# An antibody Fv against a chitin-binding type-4 domain

The target is a chitin-binding type-4 domain-containing protein from Mandibulata, possibly just one domain of it: MIRIILLSTLVCIVLGHGRLRDPPSRSSAWREGFNTPANYNDNELFCGGFTNQWLRNGGKCGICGDPWQNPTPRANELGGKYGKGVITRTYKKGQVISTTIELTTTHKGWYELRLCPLAAGTDKTDATQECFDKHILQQADGSSGRIKVTAQKIYKVDMKLPNDVVCEHCVIQWHYNAGNNWGKCENGGHATGCGPQETFRGCADVKIEL

The starting Fv is: VH: QVQLQESGPGLVAPSQSLSITCTVSGFSPTSYKDNWVRQPPGKGLEWLGMIFNLGRIFYNSALKSRLSISKDNSKSQVFLKMNSLHTDDTARYYCARYDITGRHYWGQGTTLTVSS VL: DIVLTQSPASLSASVGETVTITCRASGNINNELAWYQQKQGKSPQLLVYYANMLADGVPSRFSGSGSGTQYSLKINSLQPDDFGSYYCQHRYTHVYTFGGGTKLEIK

This is the structural model for those sequences.
Amino acid sequence: MIRIILLSTLVCIVLGHGRLRDPPSRSSAWREGFNTPANYNDNELFCGGFTNQWLRNGGKCGICGDPWQNPTPRANELGGKYGKGVITRTYKKGQVISTTIELTTTHKGWYELRLCPLAAGTDKTDATQECFDKHILQQADGSSGRIKVTAQKIYKVDMKLPNDVVCEHCVIQWHYNAGNNWGKCENGGHATGCGPQETFRGCADVKIEL
Amino acid sequence: QVQLQESGPGLVAPSQSLSITCTVSGFSPTSYKDNWVRQPPGKGLEWLGMIFNLGRIFYNSALKSRLSISKDNSKSQVFLKMNSLHTDDTARYYCARYDITGRHYWGQGTTLTVSS
Amino acid sequence: DIVLTQSPASLSASVGETVTITCRASGNINNELAWYQQKQGKSPQLLVYYANMLADGVPSRFSGSGSGTQYSLKINSLQPDDFGSYYCQHRYTHVYTFGGGTKLEIK
């Protein structure tokens, strides 16, 4: 009991900060000259922080990094302040695309880029986490779709789009799972990088053509 | 490698207009912004304005009424125009490209003298 | 527009010394600060971006720090090639104001 309380009060809030720069995300597109609302804190899409994500919301997070408990559409979701549906890149199916992640603070771990095509129509429903989880982009060099985070702060990685996805509107999710928290590993031990970790996200609106 | 080269008239009389061209060669990144910066003799750097590759333009507030920035993507050129020149507009004028990865490329600059 | 105030305006130092140059912003710029070096007769060169990130090829004896409205550039173990002018610039808004500059001269 005392150990549980002390462990709960000793949960370190990891202040890893980062943003999806290319494709320009809903929160960062203004930096690239798109006529979108400015977000000066676009490197803080971390689910409201570790305590909010894991202790208050059962590990859940908004698909674009907003706090889970915020009313939908959340600020960075379609219909929110930053979710204006501005297409920031147009690609061709199967294209090798250049991506840029800017980490203003690094905390080990890994990130993925995930893709979700949205349904055609006038009142588009935003992507779901289930859709993103099924469509993890792979690196163009044939290595893993999971990019290891090191001391490097700028990540320029070529990613391969699926050969069979065409969309007037797709969402690319950046999902960063930090590796700086102490936790229980699946093999039964404890180590930094195991168990619940701070999460960072970003969403970019793109088109994929034939 | 990205290279930038400024070209301008060198000497202009007061009250006339300035036009400086920045010619860019090398690769074309997906996002960048082209900046104009000047430096009067013996003085510091003054940011004048920028144009994004997508065409949005921002100016130094103090000079906005006299400045115009434009570009011609087909020629890979960016233009600075300044009206109603004064002798204190005498400076070295630079163009610089800031790309999406945070890299900066500067021209060597071109000197403008405003004198009768 | 955000105003950047650099100090000192000039500084004399010897090779091997450590110097610190400061930049104060008139409002919070959330680490969106760059430092430039300009040698006599040359174009400016980027040293630091996002307050503390070294640009490619910049020696580790340069370091940037700060947050909010207060920022510093530190140069350890000055080399002869480090003498020149130094400028801060913010990119917090779309008006990329420079500081007034600091001349670093050999003593």

In the starting model, VH covers the target's helix and loop from Arg31 to Asn35 and reaches Asp22, Arg89 and Lys156. VL meets target Trp30, Arg31, Tyr40, Asn41, Asn43, Thr104 and Lys153. Numbering is sequential along each chain, and binder residues are marked VH or VL.

All structures and binding outcomes here are computed predictions, not measurements. Each round tests a mutation against the parent sequence, meaning the best design so far.

## Round 1: VL Asn30Leu

The VL Asn30Leu variant is predicted to engage the target far less strongly than the parent sequence. In CDR-L1, the asparagine hydrogen-bonds to target Asn41 and the backbone of Tyr40. Leucine is similar in size but cannot make those bonds, which may be why the variant has no reliable pose.

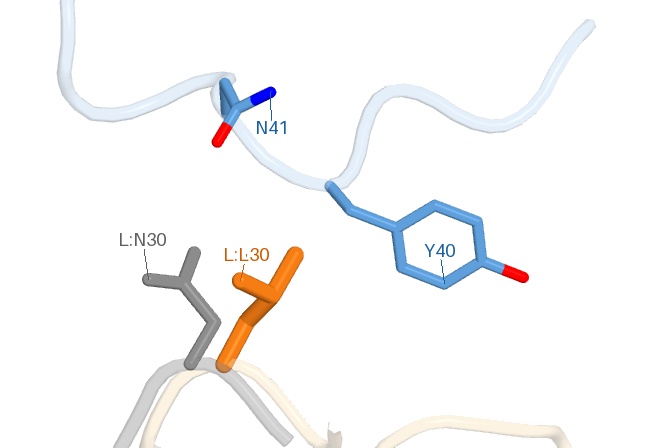
VL Asn30Leu beside target Tyr40 and Asn41, with the old side chain gray, the new one orange and target residues blue. In every panel, a dashed line is a polar contact in that particular model; only those that persist from model to model count as bonds in the text.

## Round 2: VL Tyr92Glu

Carrying VL Tyr92Glu, the binder is expected to bind much worse. This CDR-L3 tyrosine rests against target Tyr40. The variant's placement is uncertain, but a charged carboxylate is probably a poor substitute for a ring against that aromatic surface.

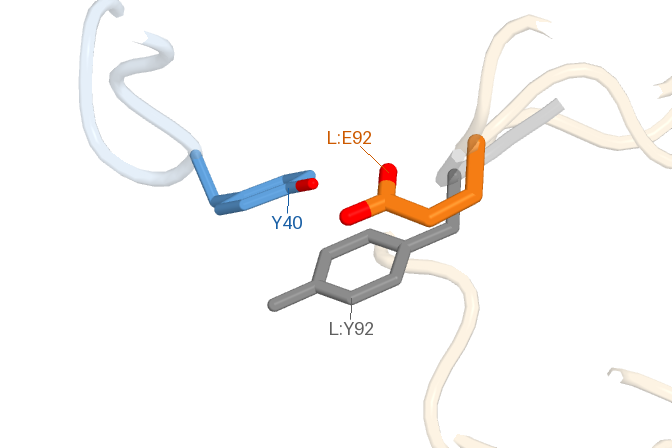
VL Tyr92Glu with target Tyr40.

## Round 3: VH Phe52Asn

The modelled grip loosens sharply with VH Phe52Asn. The CDR-H2 phenylalanine lies over target Glu32 and Gly33, where glycine leaves the backbone open to a flat ring. A small, polar asparagine presumably cannot cover that patch, and no convincing complex emerges.

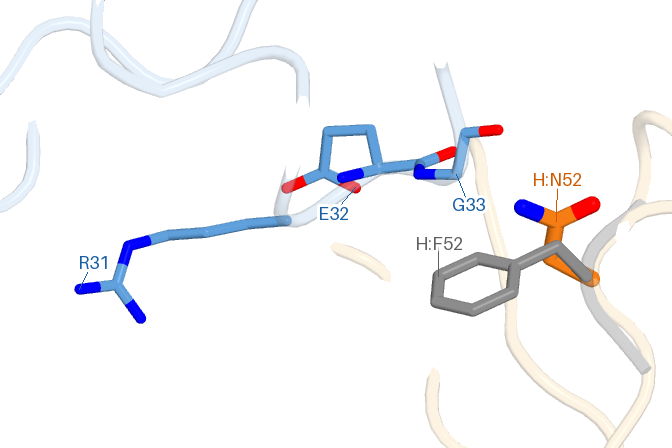
VH Phe52Asn laid onto the earlier design's pose, with target Arg31, Glu32 and Gly33.

## Round 4: VH Arg56Ser

Predicted binding after VH Arg56Ser is far weaker. From CDR-H2, the arginine lies along target Gly33 and Asn35 and hydrogen-bonds to the Phe34 backbone. Serine is probably too short to do either, though the model cannot place this variant with confidence.

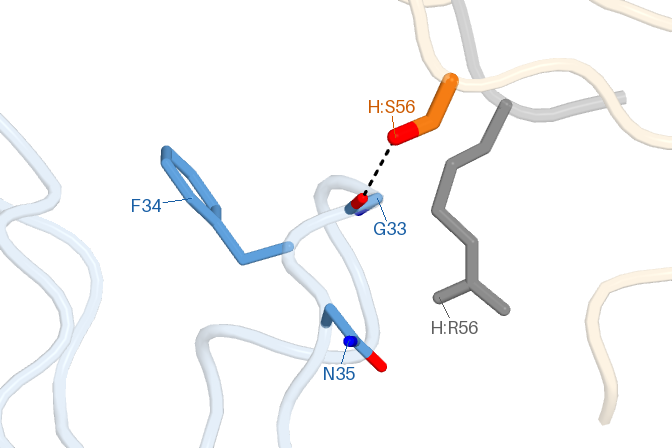
VH Arg56Ser with target Gly33, Phe34 and Asn35.

## Round 5: VH Leu54Tyr

The VH Leu54Tyr variant is computed to engage the target much less strongly. The CDR-H2 leucine sits against target Phe34. Tyrosine could in principle stack there, but the pose becomes unreliable, so the larger, rigid side chain may not fit.

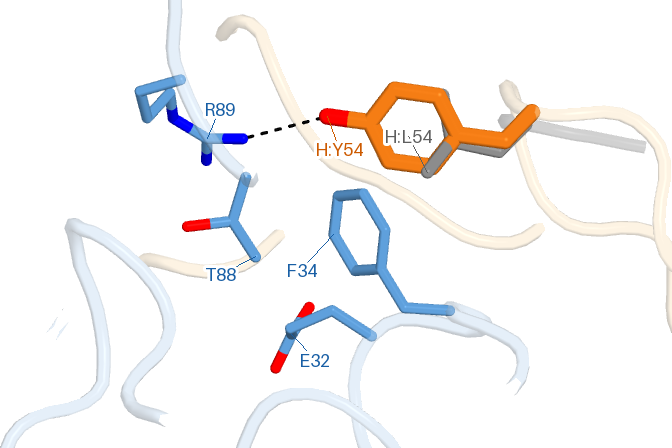
VH Leu54Tyr with target Glu32, Phe34, Thr88 and Arg89.

## Round 6: VH Phe52Met

With VH Phe52Met, the binder is predicted to bind far worse, again without a dependable pose. Methionine keeps the hydrophobicity that asparagine gave up, yet fares poorly too. Together they suggest that the ring's flat shape matters over target Glu32 and Gly33.

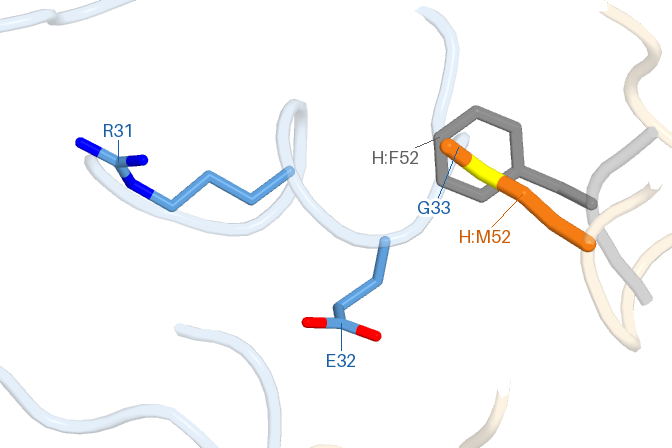
VH Phe52Met with target Arg31, Glu32 and Gly33.

## Round 7: VH Thr101Phe

The computed grip of VH Thr101Phe loosens greatly. This CDR-H3 threonine nestles against Lys156 on a target strand. The variant has no settled position, and my guess is that a phenyl ring needs more room than the compact threonine occupies.

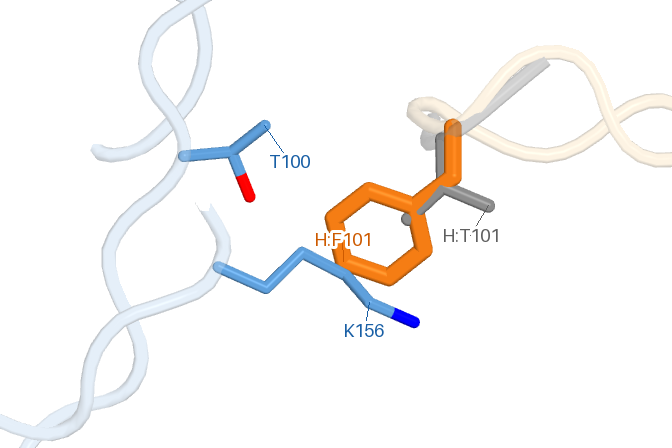
VH Thr101Phe with target Thr100 and Lys156.

## Round 8: VH Ile100Phe

Binding after VH Ile100Phe is predicted to be much weaker. The isoleucine, also in CDR-H3, fits against target Asp22 and Glu32. Phenylalanine is hydrophobic too, so its length and shape are the likelier problem, although there is no trustworthy pose to confirm this.

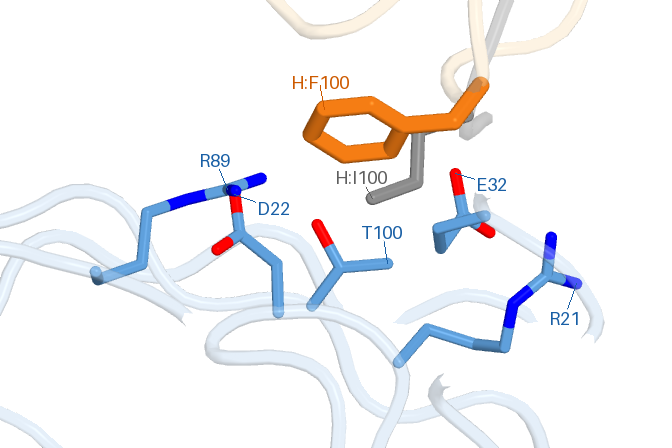
VH Ile100Phe with target Arg21, Asp22, Glu32, Arg89 and Thr100.

## Round 9: VL Glu32Tyr

The VL Glu32Tyr variant is expected to engage the target far more weakly. The CDR-L1 glutamate forms a salt bridge with target Arg31. A neutral tyrosine removes that charge pairing and adds bulk, either of which could explain why the docking becomes uncertain.

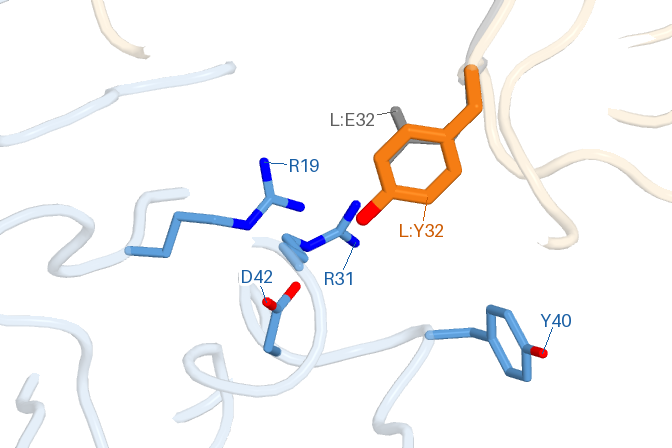
VL Glu32Tyr laid onto the earlier design's pose, with target Arg19, Arg31, Tyr40 and Asp42.

## Round 10: VL Asn52Trp

Carrying VL Asn52Trp, the binder is predicted to bind worse, though the drop is smaller than those before. This CDR-L2 asparagine only grazes target Lys153, and the variant cannot be placed reliably. So light a contact does not explain the loss; the large indole may crowd the interface edge. The parent sequence is still the starting design.

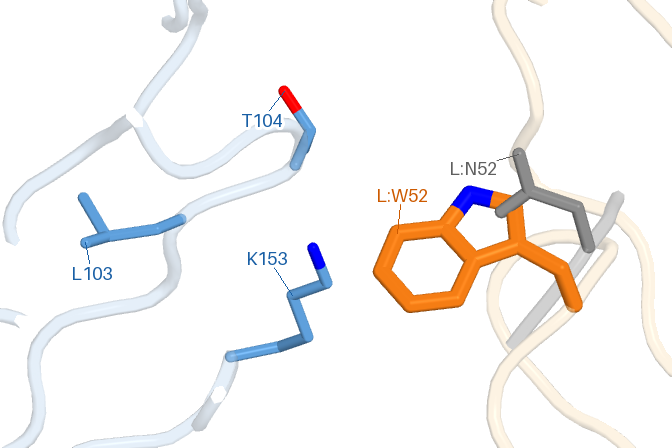
VL Asn52Trp with target Leu103, Thr104 and Lys153.

## Round 11: VH Leu54Asn

The predicted grip tightens greatly with VH Leu54Asn, which becomes the parent sequence. Leucine's packing against target Phe34 gives way to a hydrogen bond from asparagine to the Gly33 backbone. Given the tyrosine result, a compact polar group seems to suit this spot.

The rest of the interface adjusts as well. VH Arg56 also bonds to the target's Gly33 backbone, VH Ile100 reaches target Arg21, and VL Asn52 hydrogen-bonds to target Gln152. VH Arg103 no longer sits close to the like charge of target Lys156. The gain may be spread across these changes.

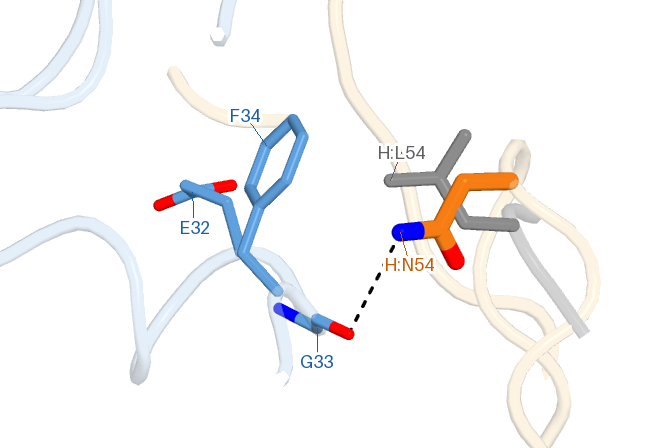
VH Leu54Asn with target Glu32, Gly33 and Phe34.

## Round 12: VH Arg56Tyr

Modelled binding after VH Arg56Tyr is far weaker than for the new parent sequence. The arginine now hydrogen-bonds to the backbone of target Gly33 and Phe34 while resting on Asn35. Tyrosine has bulk but lacks the guanidinium's array of donors, which may explain the absence of a credible pose.

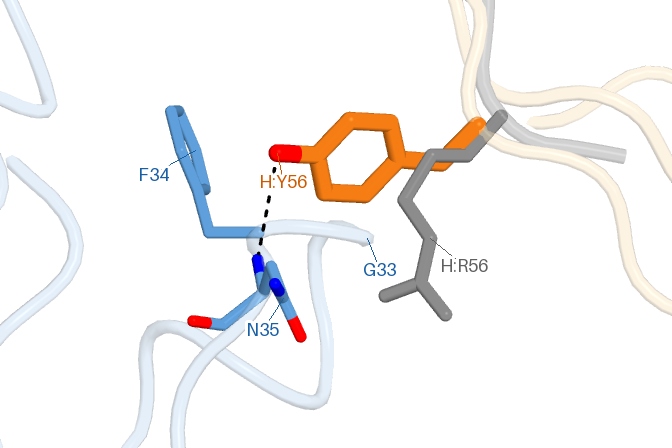
VH Arg56Tyr with target Gly33, Phe34 and Asn35.

## Round 13: VH Arg56Lys

The VH Arg56Lys variant is predicted to engage the target less strongly, a milder loss than with tyrosine. Lysine lies against target Gly33 and hydrogen-bonds to Asn35, but arginine's backbone bonds are gone, as is the one from VH Asn54 to Gly33. Length and positive charge apparently do part of the job, while the guanidinium holds the backbone.

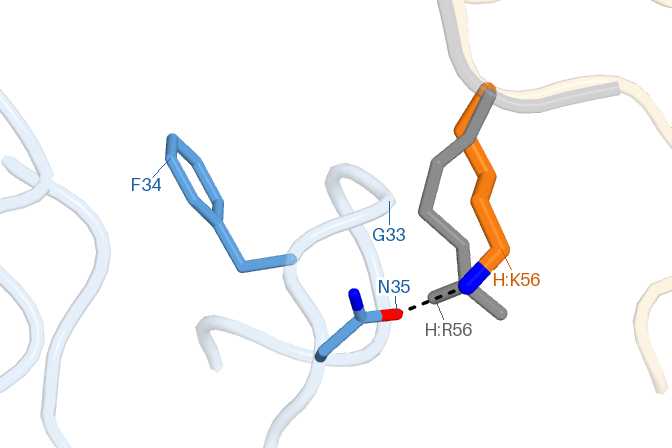
VH Arg56Lys with target Gly33, Phe34 and Asn35.

## Round 14: VH Thr30Ile

Carrying VH Thr30Ile, the binder is expected to bind much like the parent sequence, and the mutation is not kept. In this parent, the CDR-H1 threonine only brushes target Asp22, Arg89 and Ser98; isoleucine similarly skims Ser98 and Lys156. A salt bridge between VL Glu32 and target Arg19 disappears without evident cost. The position seems peripheral enough to accept either side chain.

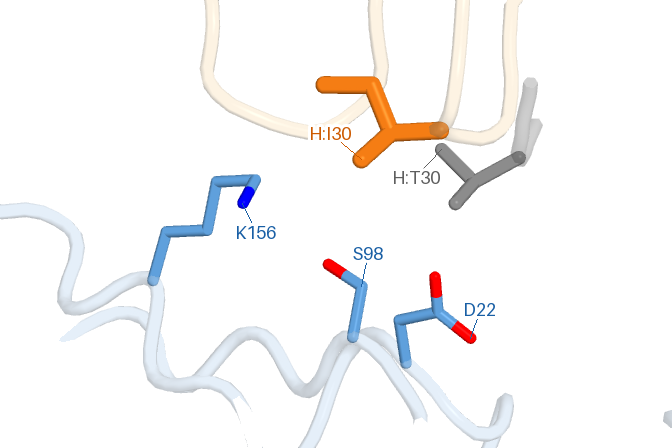
VH Thr30Ile with target Asp22, Ser98 and Lys156.

## Round 15: VH Gly102Tyr

The modelled grip tightens with VH Gly102Tyr, which is carried forward. The CDR-H3 glycine makes only glancing contact with target Ile154. Tyrosine packs against Ile154 and Glu102 on the target's strands and hydrogen-bonds to its Arg21 and Glu102. It probably fills vacant space, with a ring for the nonpolar surface and a hydroxyl for the charged groups.

VH Pro29 and VH Thr30 now lean on target Lys156, VH Ile100 trades target Asp22 for Thr100, and VH Lys33 is no longer near the like-charged target Arg21. VH Asn54 loses its bond to target Gly33, so that bond may not be the whole reason for the earlier gain.

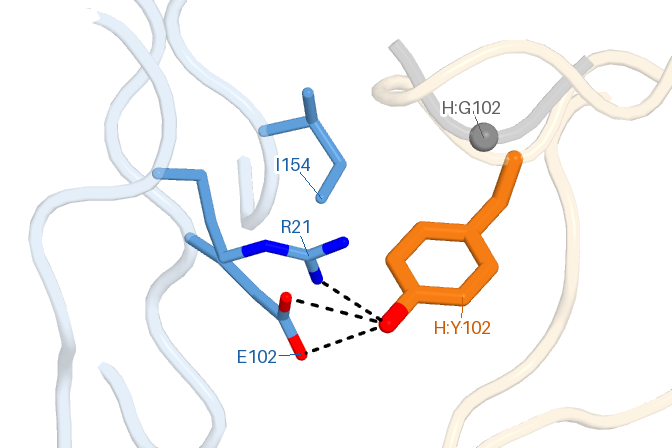
VH Gly102Tyr with target Arg21, Glu102 and Ile154.

## Round 16: VL Asn31Gly

Predicted binding after VL Asn31Gly is about the same, so the parent sequence stands. Neither side chain makes a persistent target contact from this CDR-L1 position. VL Tyr50 picks up hydrogen bonds to target Arg19, Arg21 and Arg31, but they bring no clear benefit.

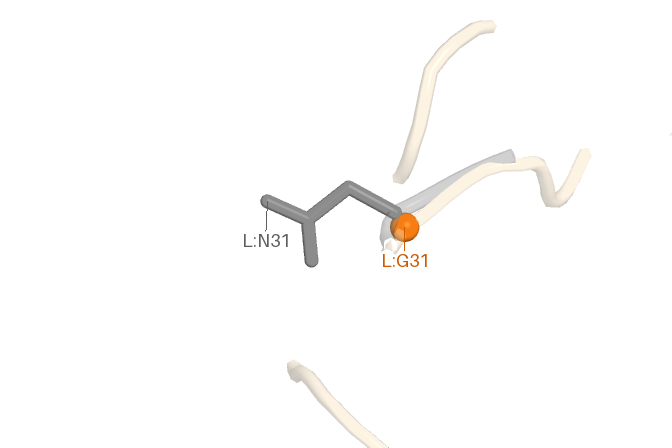
VL Asn31Gly, with no target residue close enough to be drawn.

## The best design

The best design combines VH Leu54Asn + Gly102Tyr: VH: QVQLQESGPGLVAPSQSLSITCTVSGFSPTSYKDNWVRQPPGKGLEWLGMIFNNGRIFYNSALKSRLSISKDNSKSQVFLKMNSLHTDDTARYYCARYDITYRHYWGQGTTLTVSS VL: DIVLTQSPASLSASVGETVTITCRASGNINNELAWYQQKQGKSPQLLVYYANMLADGVPSRFSGSGSGTQYSLKINSLQPDDFGSYYCQHRYTHVYTFGGGTKLEIK

It is predicted to bind far better than the starting Fv, with a confidently modelled interface.

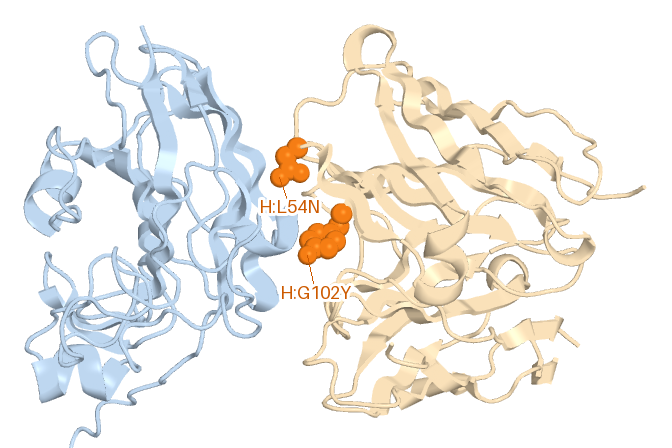
The whole final complex, with the target pale blue, the binder pale orange and the side chains that differ from the start as orange spheres.

## What this target wants

Along the target's Glu32 to Asn35 stretch, the predictions favor a flat phenylalanine at VH 52, a compact polar asparagine at VH 54, and an arginine at VH 56 to hydrogen-bond to the backbone. Against the strands, they favor the branched VH Ile100 and VH Thr101, with a tyrosine at VH 102 reaching target Arg21, Glu102 and Ile154.

On the light chain, they favor an acid at VL 32 opposite target Arg31, with polar VL Asn30 and aromatic VL Tyr92 around target Tyr40. VL Tyr50, VL Met53 and VL His94 also contact the target but remain untested. VH 30 and VL 31 each tolerate the substitution tried.

The predictions argue against replacing VH Phe52 or VH Arg56, even conservatively, and against large rings at VH 54, 100 and 101 or VL 32 and 52. Added bulk pays off only at VH 102, where glycine appears to leave room and the new side chain finds both packing and hydrogen-bond partners.